The target is a metalloregulator ArsR/SmtB family transcription factor from Pseudomonadota.

Target sequence: MNQKEAVSKFDALASELRLDIVKLLVQFGDDGLVAGEISLQLAIPPTNLSFHLKTLTHAGLVYVEQEGRFQRYRANTSALMSLVGYLMEKCCDKQTKPKTELC

Starting minibinder sequence: MTEKELKRIFKKLRKAFKRKLKRAAKNLARALRRARKKNGGSEEDDEENYRDSEDFYKKIAKIALDLMDALMRYELKKLLKKAKKKKS

Computed backbone of the complex, before any changes:
Amino acid sequence: MNQKEAVSKFDALASELRLDIVKLLVQFGDDGLVAGEISLQLAIPPTNLSFHLKTLTHAGLVYVEQEGRFQRYRANTSALMSLVGYLMEKCCDKQTKPKTELC
Amino acid sequence: MTEKELKRIFKKLRKAFKRKLKRAAKNLARALRRARKKNGGSEEDDEENYRDSEDFYKKIAKIALDLMDALMRYELKKLLKKAKKKKS
Repeated sequence: MNQKEAVSKFDALASELRLDIVKLLVQFGDDGLVAGEISLQLAIPPTNLSFHLKTLTHAGLVYVEQEGRFQRYRANTSALMSLVGYLMEKCCDKQTKPKTELC
Repeated sequence: MTEKELKRIFKKLRKAFKRKLKRAAKNLARALRRARKKNGGSEEDDEENYRDSEDFYKKIAKIALDLMDALMRYELKKLLKKAKKKKS
């Protein structure tokens, strides 16, 4: 993950609502949630939720699977861990040294 | 490992991560400023990015902490489920 990707993903999470969506999907893990369930649990109108889910999907933070008539969303936990790991790796840098020591 | 011990370890990790994430967010903000200067950014761009960088690193630290908290809770739940199955 490079700096541009990391900033793009953090920008997508710079919304309390989008952050809440991702945290909810992480909680449900591999099971995920269908869009209607997310709308109910977070009390978000479906039209607003659809826009936010598109933003999160385009950022690679969640992914969607078509289940018949429903769309099931899951957190991309690999991408989320990589995002946090990117930040933690930069924490250990003494400025710009490429070989990172742990903080 | 007991449920009590797992919860204690989780609290310690969260506290340590909070401090490290704040430091890492500041380093990221500084790196972004340096990259924009290297690309021929103006001093006016630097001033605007400096103020955004302060708000930006605070947002980054909050987001990263919340994500780490959620990811660790999920992993803790998985570990507790595996421990209960082992006892059963």

All structures and shifts in binding described here were computed, not measured.

## Round 1: I60K, L71I

The binder variant I60K/L71I showed a large loss in predicted affinity. On helix 2, I60 had rested against target F10 and L87, and L71 against target V26, T77, L80 and M81. The variant could not be placed reliably. Burying a lysine among hydrophobic side chains was a likely cost, though L71I may have contributed.

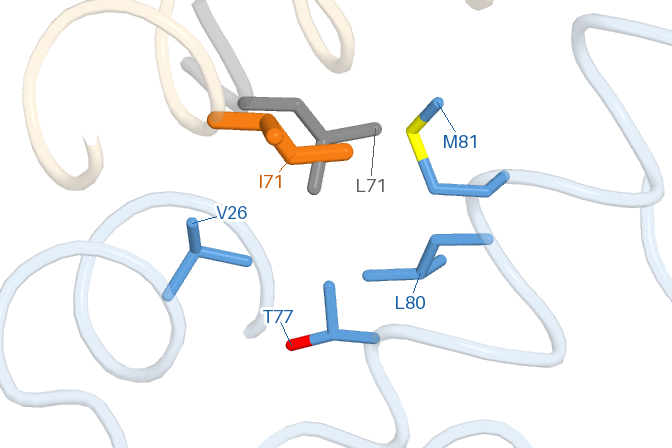
L71I beside target V26, T77, L80 and M81, with the old side chain gray, the new one orange and target residues blue. These views use one predicted model apiece and draw its polar contacts as dashes; the text counts only contacts that most of the models share.

## Round 2: M1P, R36L, D66E, R73D

Once M1P, R36L, D66E and R73D were made, the modelled interaction was strengthened, and all four were carried forward. Only position 66 made steady contact. E66 kept the aspartate's packing against target L19 and salt bridge to target K23, and added packing against that lysine. Glutamate's extra methylene could explain the gain, but it was not tested alone.

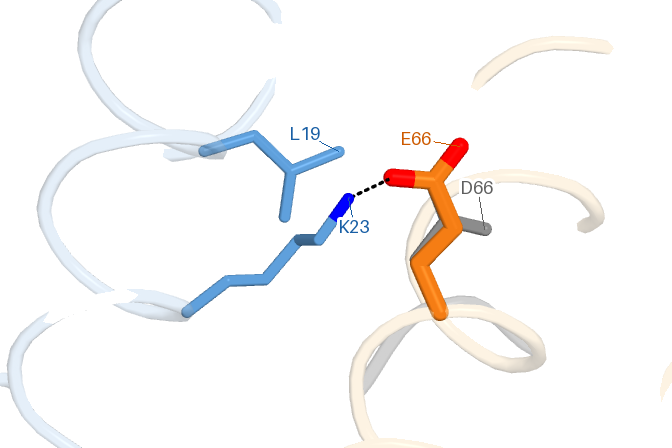
D66E with target L19 and K23.

## Round 3: L32K, I63M, L71V, Y74K

The predicted effect of L32K, I63M, L71V and Y74K on binding was strongly unfavorable. I63 had nestled among target F10, L13, A14 and L19, while L32 grazed target V7 and Y74 lay against target G29. No dependable pose emerged, perhaps because the well-packed positions 63 and 71 were reshaped together.

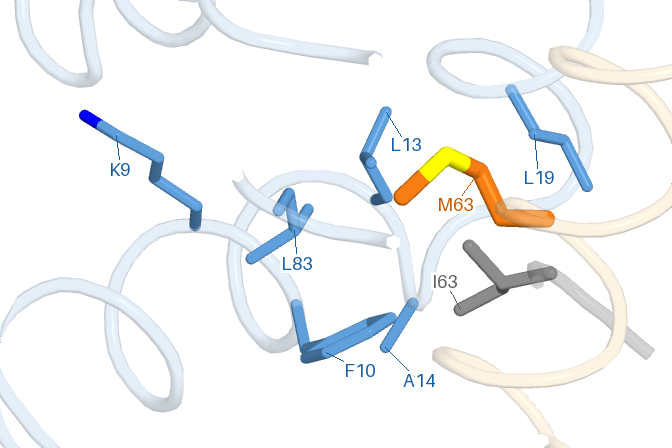
I63M laid onto the earlier pose, near target F10, L13, A14 and L19.

## Round 4: R23I, A24Q, K62N, L71Y

Combining R23I, A24Q, K62N and L71Y lowered predicted affinity. Each position gave something up: 23 lost target C91 and C103, 24 lost target L87, and 62 lost its salt bridge to target E16. Y71 kept target T77 and M81 but not V26 or L80, suggesting that the ring fitted poorly. New contacts with target Q27 evidently did not compensate.

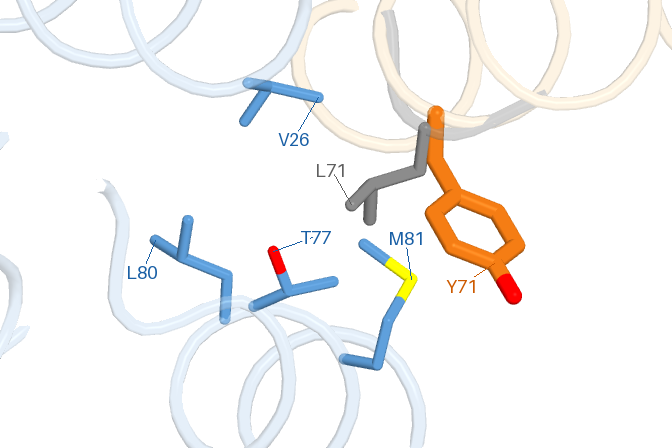
L71Y with target V26, T77, L80 and M81.

## Round 5: K59A, L67P

With K59A and L67P in place, the modelled interaction was badly undermined, leaving no trustworthy pose. K59 had only brushed target A14, whereas L67 had sat against target L19, L80 and V84. Proline lacks both leucine's reach and the backbone NH a helix needs, making it the likelier culprit.

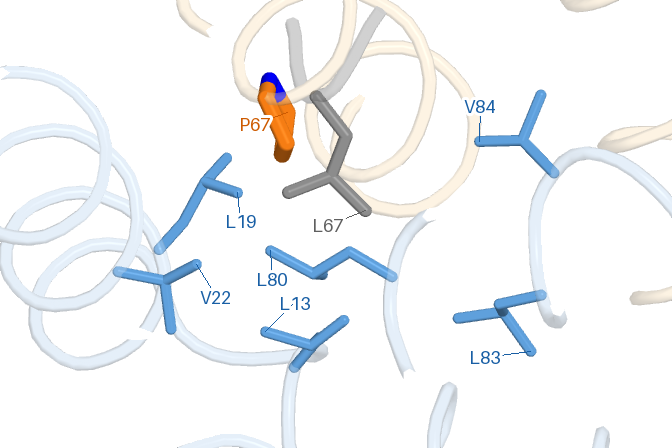
L67P near target L19, L80 and V84.

## Round 6: K59A, A64Q

For K59A with A64Q, the computed effect on binding was highly unfavorable. A64 had lightly touched target F10, V84 and L87, and the variant's placement was uncertain. A longer, polar glutamine may have crowded that greasy patch, although K59A could share the blame.

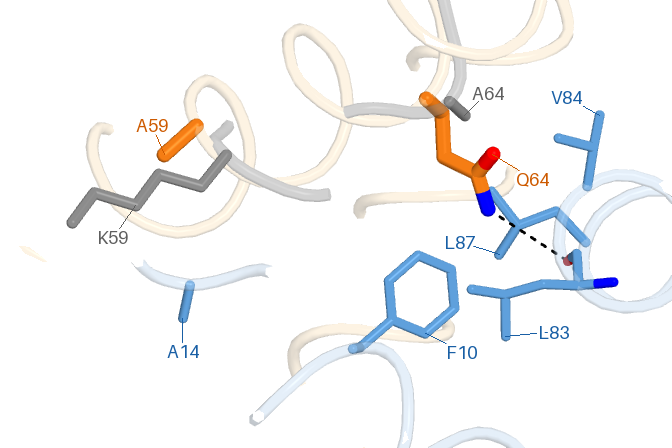
A64Q and K59A with target F10, A14, V84 and L87.

## Round 7: R23I, F56W

The R23I/F56W variant roughly matched the best design so far in predicted affinity and was not kept. I23 lost the arginine's contacts with target C91 and C103, while W56 just reached target V7. Either both changes mattered little or they offset each other.

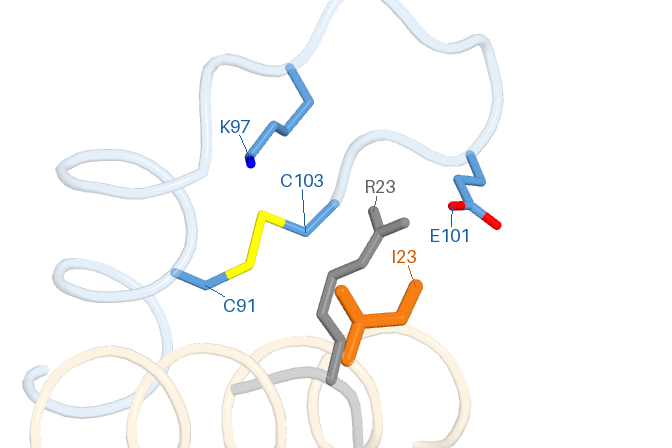
R23I near target C91 and C103.

## Round 8: L71V, Y74W

Once L71V and Y74W were made, the predicted interaction weakened, and the pose became unreliable. Valine is shorter than leucine and less comfortable in a helix, so it may have failed to span target V26, T77, L80 and M81. The bulkier tryptophan near target G29 could also have hurt.

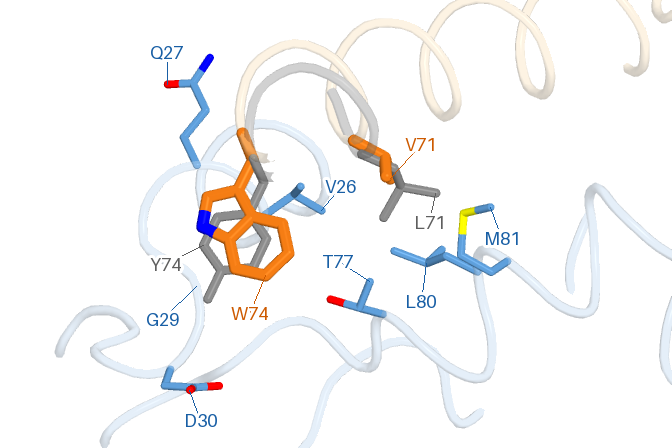
L71V and Y74W with target V26, G29, T77, L80 and M81.

## Round 9: K20I, A24S, A64Y, A70R

Together, K20I, A24S, A64Y and A70R were very unfavorable for predicted binding. K20 had contacted target M88, A24 target L87 and C91, and A70 target V26. Swapping alanines for large side chains at 64 and 70 plausibly obstructed helix 2, but there was no credible pose to confirm it.

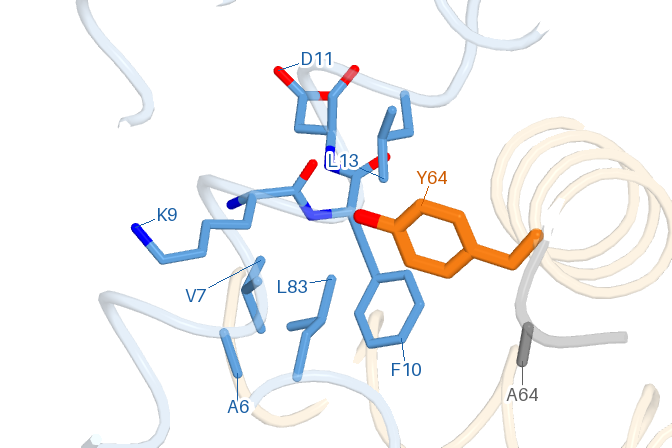
A64Y laid onto the earlier pose, near target F10, L13 and L83.

## Round 10: K20F, L32S

Pairing K20F with L32S brought a loss in predicted affinity. F20 kept target M88 and added C91, L102 and C103, while position 32 traded a faint touch on target V7 for one on Q3. These contacts did not explain the loss.

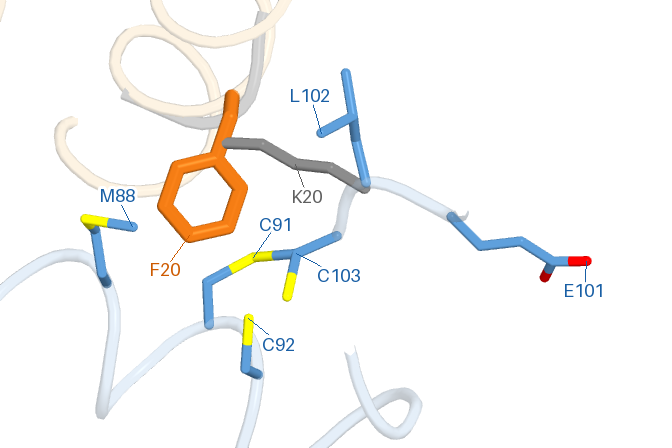
K20F with target M88, C91, L102 and C103.

## Round 11: E66Q, L71V

After E66Q and L71V, the modelled interaction was weaker. Neutral Q66 held target K23 through a hydrogen bond instead of a salt bridge and lost target L19. V71 retained target T77 and M81 but fell short of V26 and L80. Both the missing charge and the shorter reach may have mattered.

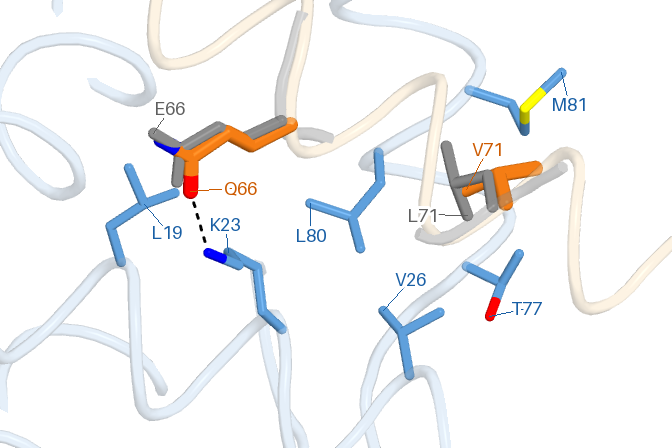
L71V and E66Q with target L19, K23, V26 and L80.

## Round 12: L67F

The predicted effect of L67F on binding was sharply unfavorable. Leucine had fitted against target L19, L80 and V84, whereas the phenylalanine variant found no convincing placement. Since both are hydrophobic, this single change pointed to shape or size as the constraint.

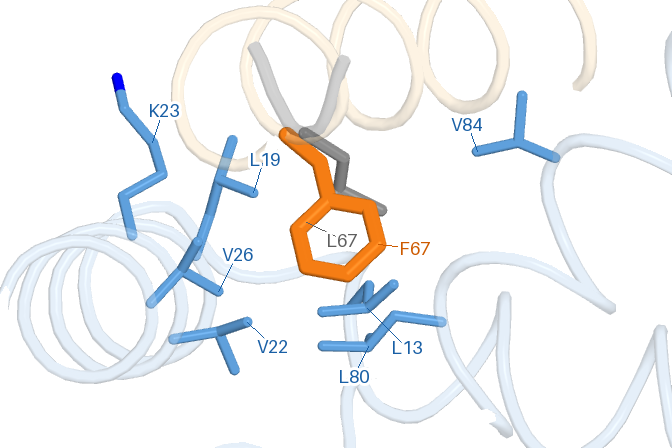
L67F near target L19, L80 and V84.

## Round 13: A24G

The A24G variant produced a large gain in predicted affinity and became the best design so far. Alanine had pressed against target L87 and C91, while glycine only skimmed those and target K90. Further along helix 1, N27 gained packing and a backbone hydrogen bond at target K90, and L28 picked up target Y86, though K20 lost target M88. Glycine usually costs helix stability, but removing the methyl may have let its neighbors settle against the target.

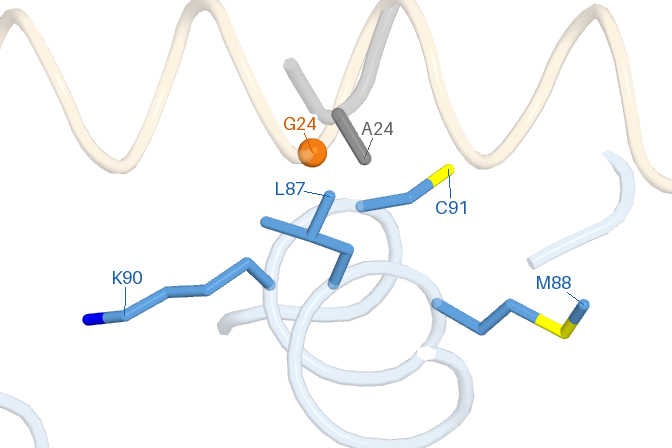
A24G with target L87, M88, K90 and C91.

## Round 14: I63L, A64F

Once I63L and A64F were introduced, the modelled interaction was severely undermined. A64 had touched only target F10, while F64 also met L83, V84 and L87. The pose shifted, and position 63 left target F10 and L19 for V22 and K23. The ring may have wedged the binder out of place, though the two changes were not separated.

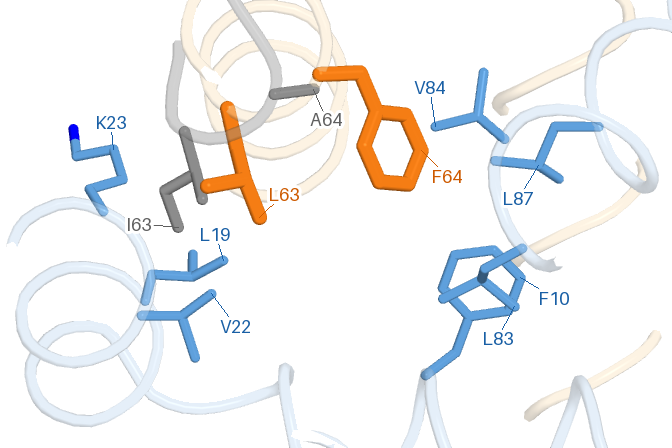
I63L and A64F near target F10, V22, K23 and L87, with the old binder laid onto the new pose.

## Round 15: A31D, D55A

The computed effect of A31D with D55A on binding was favorable, and both were kept. A31 had scarcely reached target Q3, whereas D31 formed a salt bridge with target K90, despite the like charge of target D93 nearby. That bridge was the likelier source of the gain, since position 55 made no steady contact before or after, but an indirect contribution remained possible.

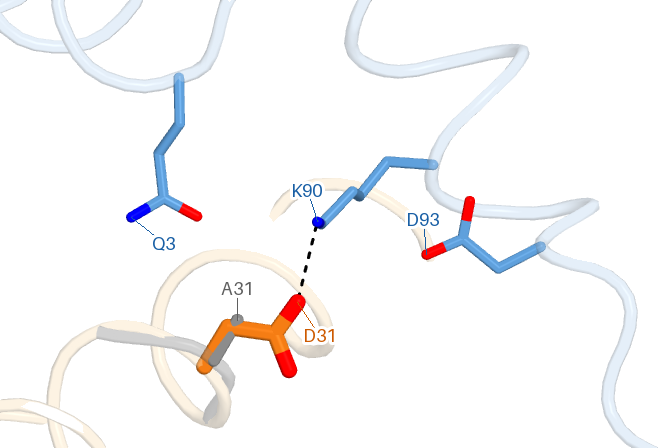
A31D with target Q3, K90 and D93.

## Round 16: I60A

The I60A variant lost predicted affinity. Isoleucine had spanned target F10 and L87, while alanine reached only F10. Binder F56 now touched that ring too, but apparently could not replace the missing hydrophobic bulk.

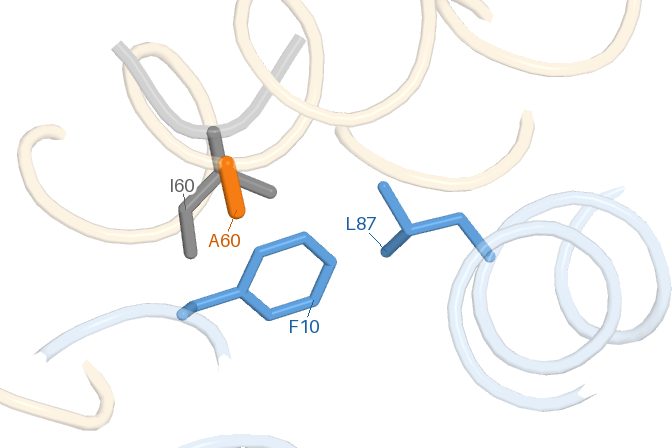
I60A with target F10 and L87.

## Round 17: L32V

With L32V, the modelled interaction stayed about as strong as in the best design so far, and leucine was retained. Valine kept target Q3 but lost V7, while binder L28 gained target F10, possibly making up the difference.

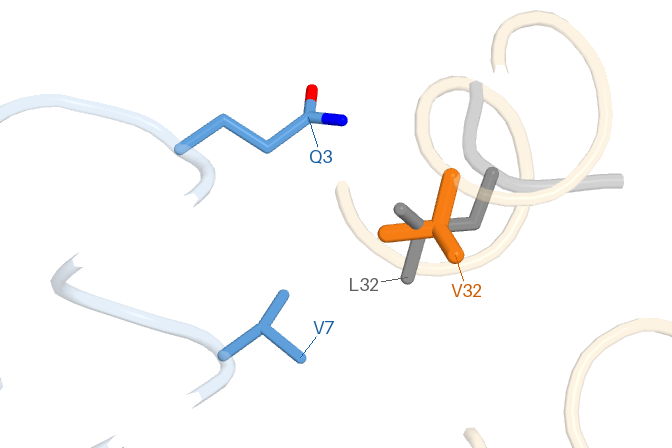
L32V with target Q3 and V7.

## Round 18: L67Y

L67Y had an unfavorable effect on predicted binding. Tyrosine kept target L80 but exchanged L13 and L19 for V26, M81 and V84. Binder L21, L28 and A64 each lost a contact too, suggesting that accommodating the ring disturbed the fit of both helices.

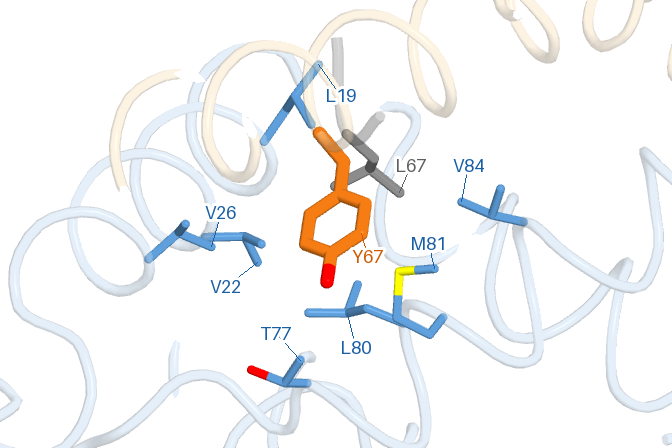
L67Y with target L19, V26, L80, M81 and V84.

## The final design

The overall best came from round 15 and carried M1P, A24G, A31D, R36L, D55A, D66E and R73D. It was predicted to bind far better than the start, with a confidently modelled interface.

Final sequence: PTEKELKRIFKKLRKAFKRKLKRGAKNLARDLRRALKKNGGSEEDDEENYRDSEAFYKKIAKIALELMDALMDYELKKLLKKAKKKKS

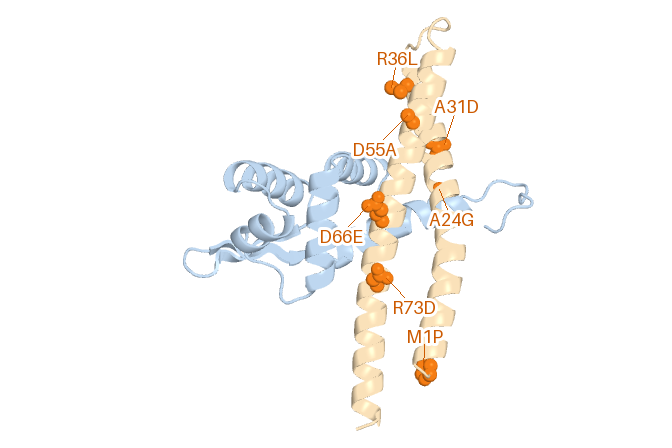
The final complex, with the target pale blue, the binder pale orange and side chains that differ from the start as orange spheres.

The predictions favor an aliphatic core on binder helix 2: I60 against target F10 and L87, I63 against F10, L13 and L19, L67 against L13, L19 and L80, and L71 against V26, L80 and M81. Beside these, they favor a small alanine at 64, with binder K62 and E66 pairing with target E16 and K23. On helix 1, binder F17, L21 and L28 cover the target's stretch from V84 to M88. Glycine at 24 gave the clearest predicted gain, with binder N27, and later D31, engaging target K90.

Single changes argue against aromatic rings at binder position 67 and against trimming 60 to alanine. With less certainty, because they came in combinations, the predictions also discourage lysine at 60, bulk at 64, a neutral residue at 66, proline at 67 and replacing the leucine at 71.